Interviewer: The surface in question is a stretch of helix and neighbouring loops on a GCN5 family acetyltransferase from Pontibacter, covered by a 66-residue minibinder.

The target: MKTTAPLLQLPVATDLYLRRATPADAAALYYIIDRDRPYLRRWLPFIDYSQDVADTEAYLKYVTAPTNTSDMVFVIVHEQEVCGLIGYKGIDKLNKKVEIGYWLAEGMQGKGIMRRSCQTLLSYAFEKLRMNRVEIRVGVGNDRSSNIPKKLGFTLEGVQRHGEILNGHFHDLEIYSLLRSEFNG

The starting binder: MSPAERFLKIVLGLDEEEAEQLREFIARKNPGEESFDDYLEAFKNGNSQYFLEFLQVVKEFRRERR

Co-folded model of the target and the binder:
């Protein structure tokens, strides 16, 4: 008899949970990217490099590969439908720090989904992964995204001038951080 | 072969010869710009946006080999 461990799943709220992404999520995620591309590409550099479902599948294989210890990525599931992605990137076990990145379908904005999802990953980062520092980086002017760390009590450490290239242009990034000692659960 | 390079070969199905040819392809197409090693360093730092960009470069490389 074969048994398989269930995928890691983190409850967030009634009808809202995070589940470890798998390559099987490629169709659902690419559907959102393709449908909401004008909205998503405004602030997310990778959107235009995701050109078909196979690209999304290859990305998911990369971030979920057993040898990848720097990424841990979850699909956001609301009312039984995948509606976005949230995860850890740049997991640094020696310095006990990690960055959280996220995106959400355009039609799911304004429902508190991302804030509560991020709260759940903060708890997991500090309690289970034993991290000391969590970072969120947000393009200057991206108010929906910057409201997340603001509402969660992050400290704005400054602006990283020309912190990334977005659609062919240099853009400034706000650098937010939260320390374990500052986290209330 | 570096751990990062071995990882990409497993994920993308690149054998050792194809990986060396890809390294040369990137160097020729973009002299003085991003190298194969620059992409590997980006992946080591967990920057997923460079994986998707790199994937498009790999697709171009494979198309030109046909």
């Amino acid at each position: 008899m074969k048994t398989t461990a269930p995928l890691l799943q983190l409850p967030v709220a009634t009808d809202l949970y995070l589940r470890r992404a798998t390559p099987a999520d490629a169709a659902a995620l690419y559907y959102i990217i393709d449908r909401d591309r004008p909205y998503l590409r405004r602030w997310l550099p990778f959107i235009d490099y995701s050109q078909d479902v196979a690209d999304t599948e290859a990305y998911l294989k990369y971030v979920t590969a057993p040898t990848n210890t720097s990424d841990m990525v979850f699909v956001i599931v609301h009312e039984q439908e995948v509606c976005g992605l949230i995860g850890y990137k740049g997991i640094d076990k020696l310095n006990k720090k990690v960055e959280i990145g996220y995106w959400l379908a355009e039609g799911m904005q304004g429902k508190g989904i991302m804030r509560r999802s991020c709260q759940t990953l903060l708890s997991y980062a500090f309690e289970k992964l034993r991290m000391n520092r969590v970072e969120i980086r947000v393009g200057v002017g991206n108010d929906r995204s910057s409201n997340i760390p603001k509402k969660l009590g992050f400290t704005l450490e400054g602006v990283q001038r020309h912190g990334e290239i977005l659609n062919g242009h240099f853009h400034d990034l706000e650098i937010y951080s939260l320390l374990r000692s500052e986290f209330n659960g | 072969m570096s751990p990062a390079e071995r990882f990409l070969k497993i994920v993308l199905g690149l054998d050792e010869e194809e990986a060396e040819q890809l390294r040369e392809f990137i160097a020729r197409k973009n002299p003085g710009e991003e190298s194969f090693d620059d992409y590997l360093e980006a992946f080591k730092n967990g920057n997923s946006q460079y994986f998707l960009e790199f994937l498009q470069v790999v697709k171009e490389f494979r198309r030109e080999r046909r």

How do they meet?

Designer: The binder's helix 4 lies across the target's Phe46, Tyr49, Ala58, Tyr59 and Tyr62 and reaches its acidic Asp52 and Asp55. Helices 1 and 3 close in around target Tyr62. All structures and binding effects here are computed, not measured, and may be mistaken.

Interviewer: Each candidate mutates the parent, the best binder so far. Tell me whether Asp15Thr, in a loop with no steady target contact, makes binding better or worse.

Designer: Neither; predicted binding is about equal. Threonine finds no partner either, and the parent stays.

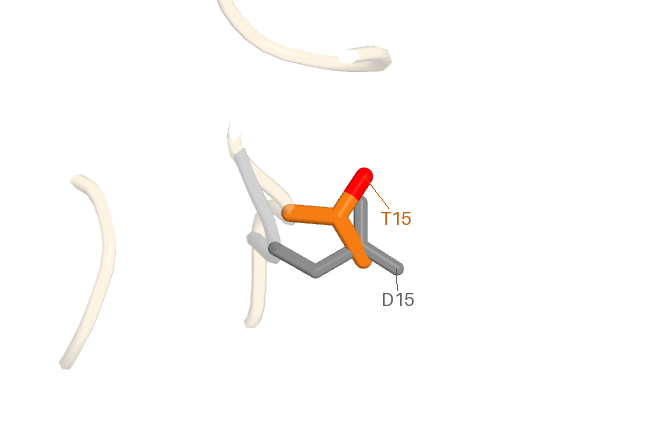
Asp15Thr, with the old side chain gray and the new orange; target residues, blue in close-ups, are too distant to appear. These views use one predicted model apiece and draw its polar contacts as dashes; the text counts only contacts that most of the models share.

Interviewer: In helix 4, binder Glu53 rests against target Tyr49. Is binding impaired by Glu53Gln?

Designer: Not at all; it's predicted to be enhanced, so this becomes the parent. Glutamine keeps the contact, and a neutral amide may suit the aromatic ring better than a charge.

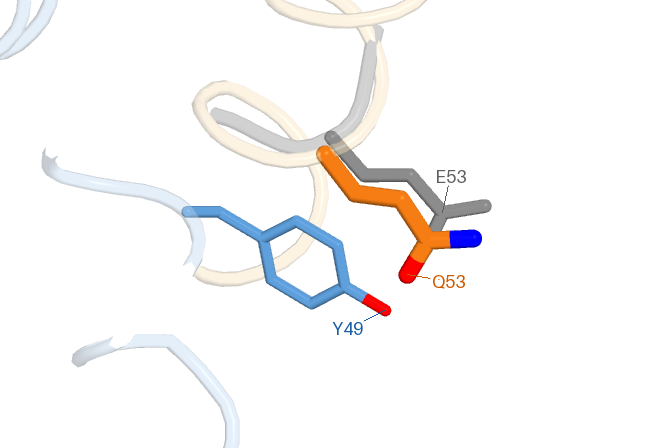
Glu53Gln beside target Tyr49.

Interviewer: Binder Phe43, in helix 3, touches target Tyr62 and makes a backbone hydrogen bond to it; binder Glu41 and Val57 lack steady contacts. Does Glu41Arg/Phe43Leu/Val57Ile reduce affinity?

Designer: No, it raises predicted affinity, and all three carry forward. The contacts stay the same, so they don't explain the gain.

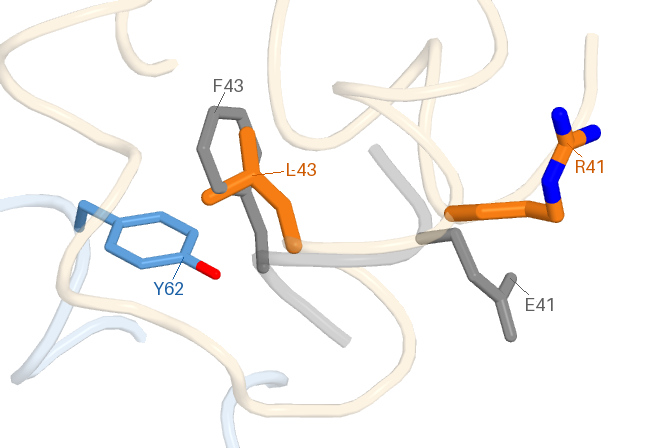
Phe43Leu and Glu41Arg, with target Tyr62.

Interviewer: Binder Phe7 touches target Ala65, binder Gln49 grazes target Phe46 and Lys89, and binder Phe51 sits against target Ala58, Tyr59 and Tyr62. Is binding better or worse with Phe7Tyr/Gln49Glu/Phe51His?

Designer: Far worse in the prediction, with no reliable bound arrangement. Making two hydrophobic contacts more polar may be responsible.

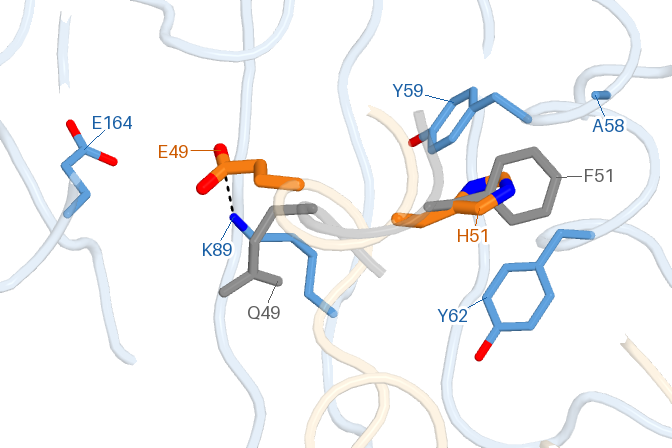
Phe51His and Gln49Glu, with target Ala58, Tyr59, Tyr62 and Lys89.

Interviewer: Binder Gln56 hydrogen-bonds to the target's Tyr49 backbone and Asp55, and touches its Gln51. Is binding impaired by Phe51Ile/Gln53Lys/Gln56His?

Designer: Yes, modelled binding is impaired. Lysine and histidine touch target Tyr49, but both hydrogen bonds vanish, isoleucine misses target Ala58, and helix 1 shifts its contacts. The lost bonds plausibly contribute.

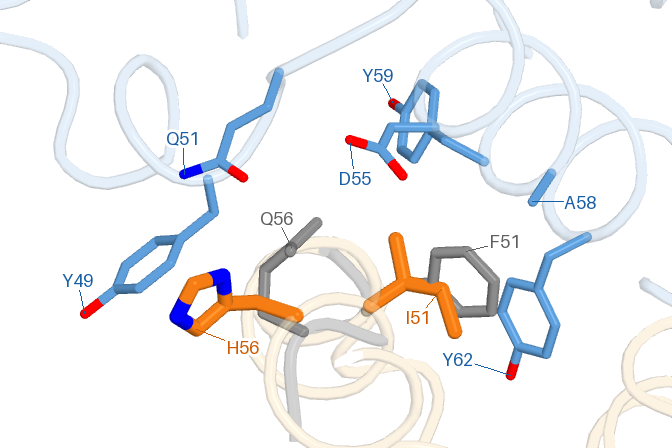
Phe51Ile and Gln56His, with target Tyr49, Asp55, Ala58, Tyr59 and Tyr62.

Interviewer: Binder Leu43 holds target Tyr62, the binder's loop residue Gly46 skims target Ser70, Asp71, Lys89 and Gly90, and binder Lys59 forms salt bridges with target Asp52 and Asp55. Does Leu43Ile/Gly46Lys/Lys59Asn reduce affinity?

Designer: Yes, predicted affinity drops sharply, and the binder's placement is uncertain. Asparagine cannot form salt bridges, and lysine may crowd the space glycine leaves.

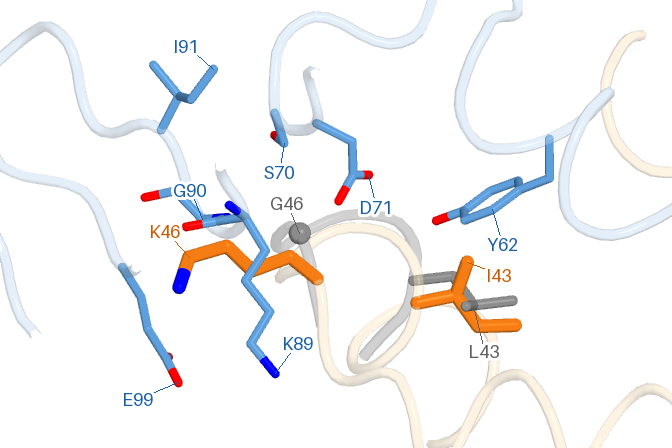
Gly46Lys and Leu43Ile laid onto the parent's pose, with target Tyr62, Ser70, Asp71 and Lys89.

Interviewer: Binder Leu52 nestles among target Phe46, Tyr49, Asp55 and Tyr59, and binder Leu55 leans on target Asp55. Tell me how Leu43Glu/Leu52Ile/Leu55Asn compares with the parent.

Designer: It's expected to bind far worse, and no dependable complex emerges. Two leucines turn polar and another changes shape, which probably spoils the hydrophobic face.

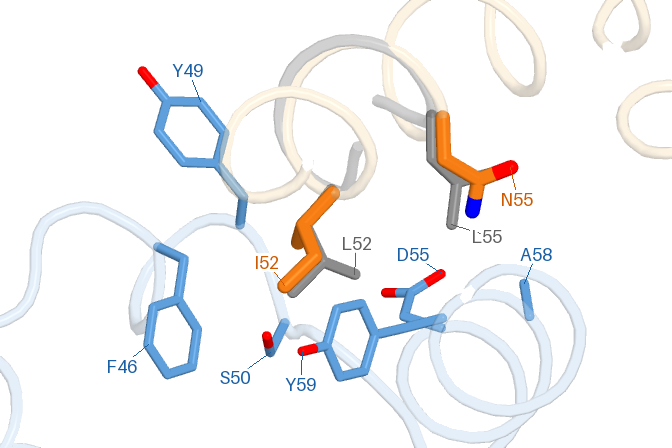
Leu52Ile and Leu55Asn, with target Phe46, Tyr49, Asp55 and Tyr59.

Interviewer: In helix 1, binder Phe7 still touches target Ala65. Is binding impaired by Phe7Leu?

Designer: No, computed binding is enhanced, giving a new parent. Leucine touches target Tyr62 as well as Ala65, and binder Val11 gains target Ala58. A smaller hydrophobic side chain may let the helix settle closer.

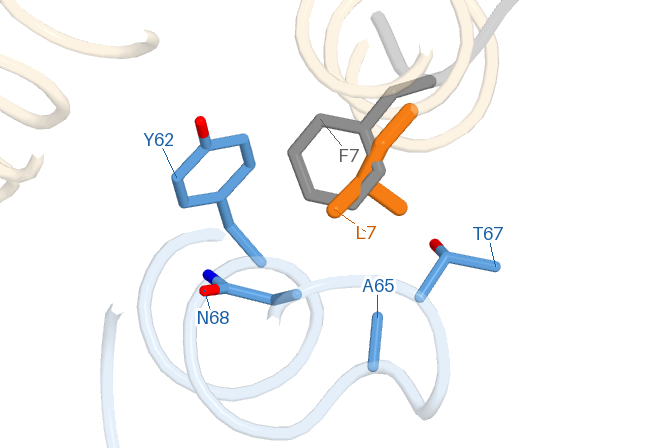
Phe7Leu, with target Tyr62, Ala65, Thr67 and Asn68.

Interviewer: Binder Pro3, early in helix 1, has no lasting target contact. Does Pro3Lys reduce affinity?

Designer: No, it leaves predicted affinity about as is. Lysine doesn't engage the target either, and proline stays.

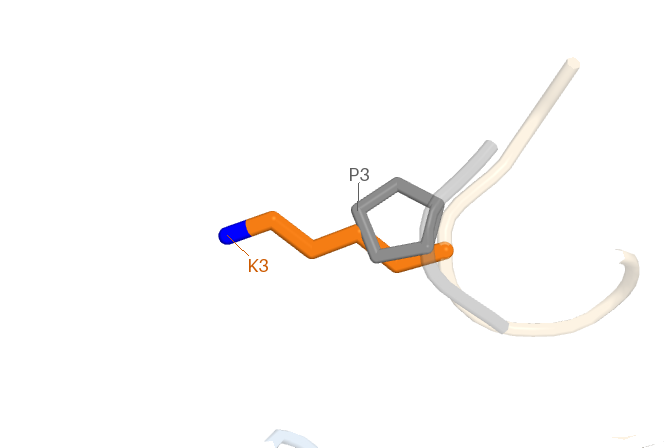
Pro3Lys, with no target residue near enough to draw.

Interviewer: Binder Val11 touches target Ala58 and Lys61, while binder Phe51 and Lys59 retain their packing and salt bridges. Is binding better or worse with Val11Trp/Phe51Leu/Lys59Ala?

Designer: Far worse, by the prediction, which cannot place the binder with confidence. Tryptophan may be too bulky, and alanine removes the charge facing the target's aspartates.

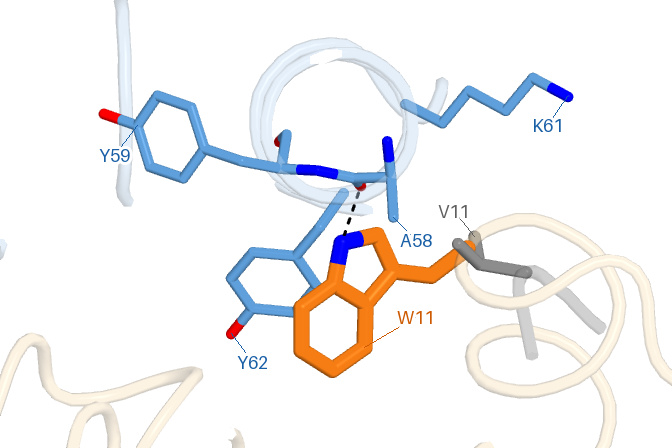
Val11Trp, with target Ala58, Tyr59, Lys61 and Tyr62.

Interviewer: The binder's terminal Arg66 has no steady partner on the target. Is binding impaired by Arg66Gln?

Designer: No, it's predicted to be preserved. Glutamine adds no contact, and the parent is unchanged.

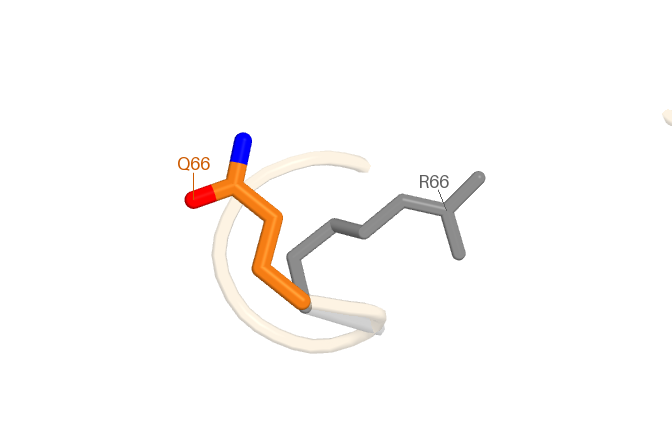
Arg66Gln, with no target residue close enough to show.

Interviewer: Binder Gln49, in helix 4, only brushes target Phe46 and Lys89. Does Gln49Glu alone reduce affinity?

Designer: No, modelled affinity stays level, so glutamine remains. Glutamate forms a salt bridge with target Lys89, but the cost of shedding water may cancel the benefit. The loss with Phe7Tyr/Gln49Glu/Phe51His therefore probably involves the phenylalanine replacements.

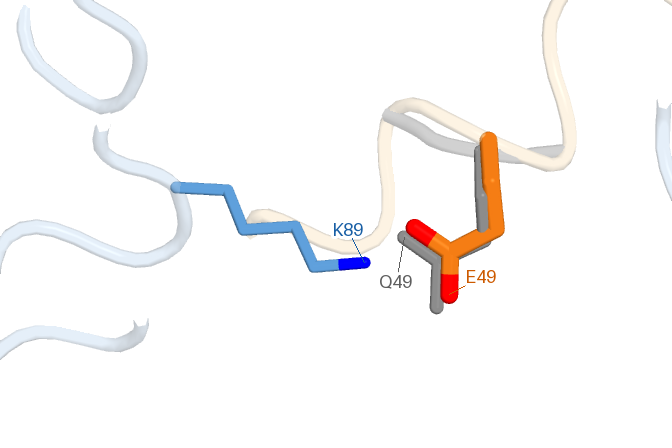
Gln49Glu beside target Lys89.

Interviewer: Binder Leu8 rests on target Tyr62, binder Leu43 now only grazes it, and binder Lys59 pairs with both target aspartates. Tell me whether Leu8Ile/Leu43Phe/Lys59Tyr binds better or worse.

Designer: Far worse, as computed. The first two positions keep their contacts, but tyrosine offers just a hydrogen bond to target Asp55. Binder Val11 and Gln56 also lose some packing. The missing salt bridges are a likely cause, though not isolated.

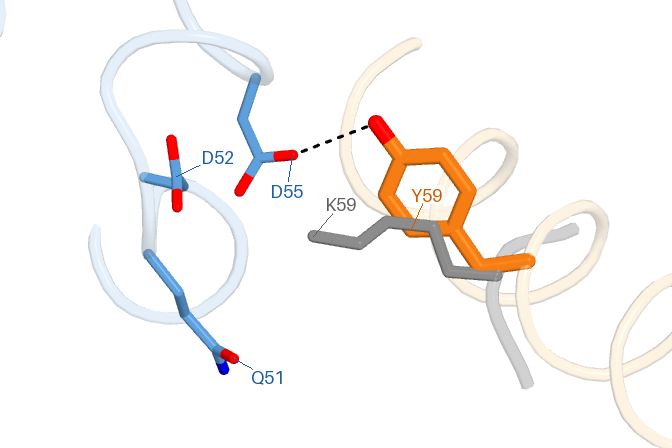
Lys59Tyr, with target Gln51, Asp52 and Asp55.

Interviewer: Binder Leu7, Leu8 and Phe51 all meet target Tyr62. Is binding impaired by Leu7Gln/Leu8Ile/Phe51Tyr?

Designer: Yes, predicted binding is badly impaired. Glutamine hydrogen-bonds to the backbone of target Tyr62 and the other two keep their partners, but binder Val11 and Gln56 again lose packing. Burying polar groups may be costly, and Leu8Ile, shared with the previous candidate, is also suspect.

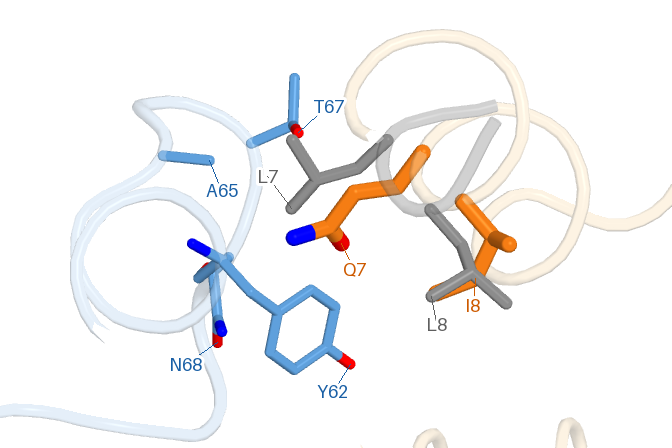
Leu7Gln and Leu8Ile, with target Tyr62, Ala65, Thr67 and Asn68.

Interviewer: Binder Phe51 and Leu52 cover the target's aromatic patch, with binder Leu43 brushing its Tyr62. Does Leu43Met/Phe51Ala/Leu52Arg reduce affinity?

Designer: Yes, expected affinity falls steeply, with no trustworthy pose. Alanine probably leaves a hollow, while arginine brings a long, charged side chain where leucine fits.

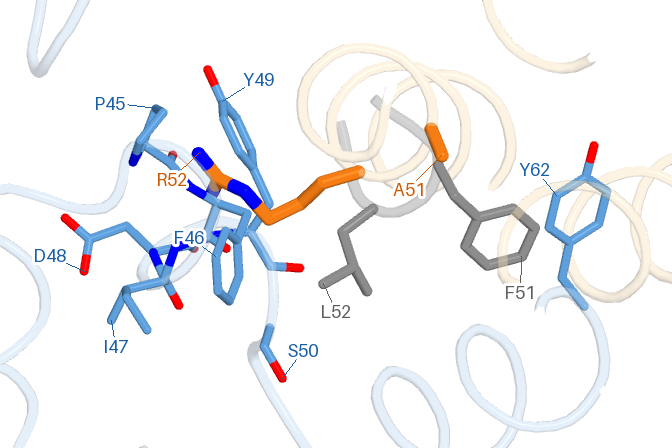
Leu52Arg and Phe51Ala laid onto the parent's pose, with target Phe46, Tyr49, Ser50 and Tyr62.

Interviewer: Binder Phe51 spans target Ala58, Tyr59 and Tyr62. Is binding better or worse with Phe51Leu alone?

Designer: Neither; predicted binding is about equal, and phenylalanine stays. Leucine keeps both tyrosines but misses the alanine, and binder Leu8 loses target Tyr62. A ring seems dispensable here, which points to the other mutations in Val11Trp/Phe51Leu/Lys59Ala.

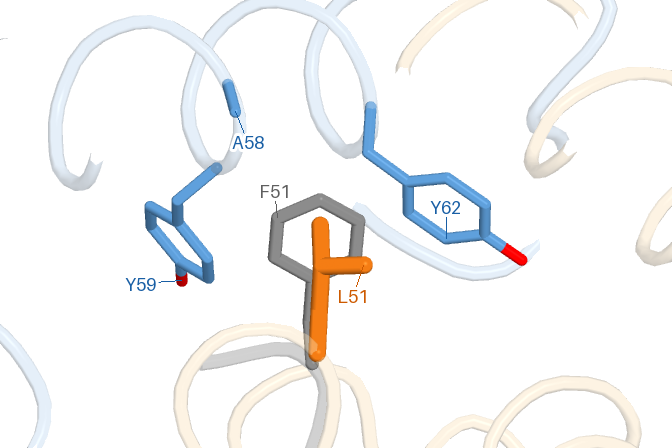
Phe51Leu, with target Ala58, Tyr59 and Tyr62.

Interviewer: Binder Ile10 in helix 1, Leu22 in helix 2 and Arg66 all lack steady target contacts. Is binding impaired by Ile10Glu/Leu22Ile/Arg66Gln?

Designer: Not at all; modelled binding is enhanced, and this becomes the parent. None gains a steady contact and binder Leu8 loses target Tyr62, so the contacts offer no explanation.

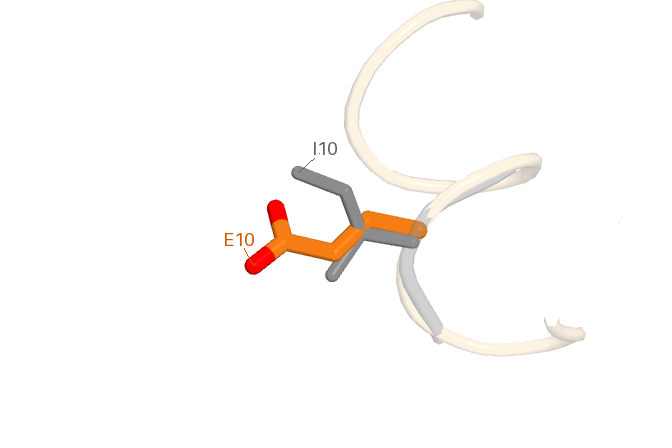
Ile10Glu, with no target residue within drawing range.

Interviewer: Binder Glu5, Lys44 and Glu60, in helices 1, 3 and 4, also lack steady target partners. Does Glu5Gln/Lys44Asp/Glu60Ala reduce affinity?

Designer: No, it raises predicted affinity, and all three are kept. They make no lasting contacts, though binder Leu8 regains target Tyr62 and binder Leu7 loses target Ala65. The effect may be indirect.

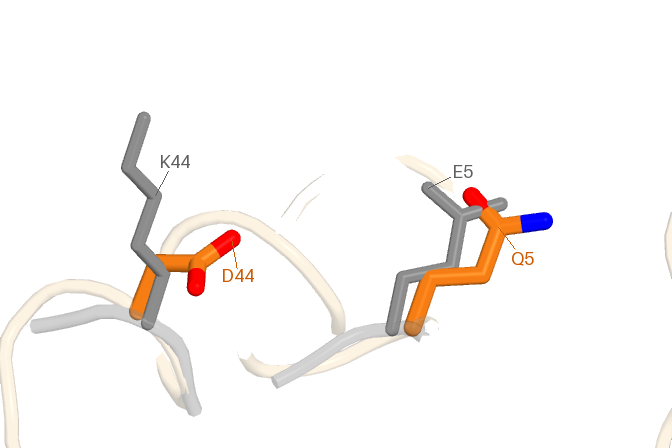
Lys44Asp and Glu5Gln, with no target residue close enough to appear.

Interviewer: Which design comes out best?

Designer: That one, which is predicted to bind far better than the start, in a confidently modelled complex: MSPAQRLLKEVLGLDEEEAEQIREFIARKNPGEESFDDYLRALDNGNSQYFLQFLQIVKAFRRERQ

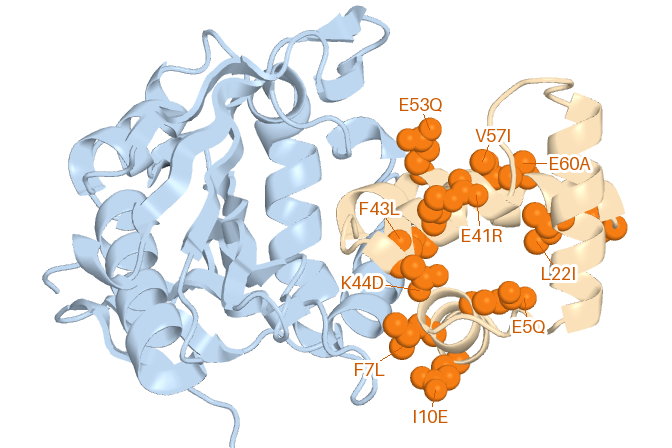
The whole final complex, with the target pale blue, the binder pale orange and side chains that differ from the start as orange spheres.

Interviewer: So what does this target want from a binder?

Designer: The predictions favor a hydrophobic centre with polar anchors. Binder Leu52 sits among target Phe46, Tyr49 and Tyr59, and phenylalanine or leucine at binder position 51 covers target Tyr59 and Tyr62. Aliphatic side chains, the binder's Leu7, Leu8, Val11 and Leu43, surround that Tyr62.

At the edge, they favor neutral binder Gln53 against target Tyr49, binder Gln56 hydrogen-bonding to that residue's backbone and target Asp55, and positive binder Lys59 facing target Asp52 and Asp55. In the final model, binder Glu10 and Ser48 also hydrogen-bond to target Thr67 and Asp71, respectively.

They disfavor candidates that make the centre polar, put bulk at binder positions 11 or 46, or replace binder Gln56 or Lys59, although those warnings all come from combined mutations.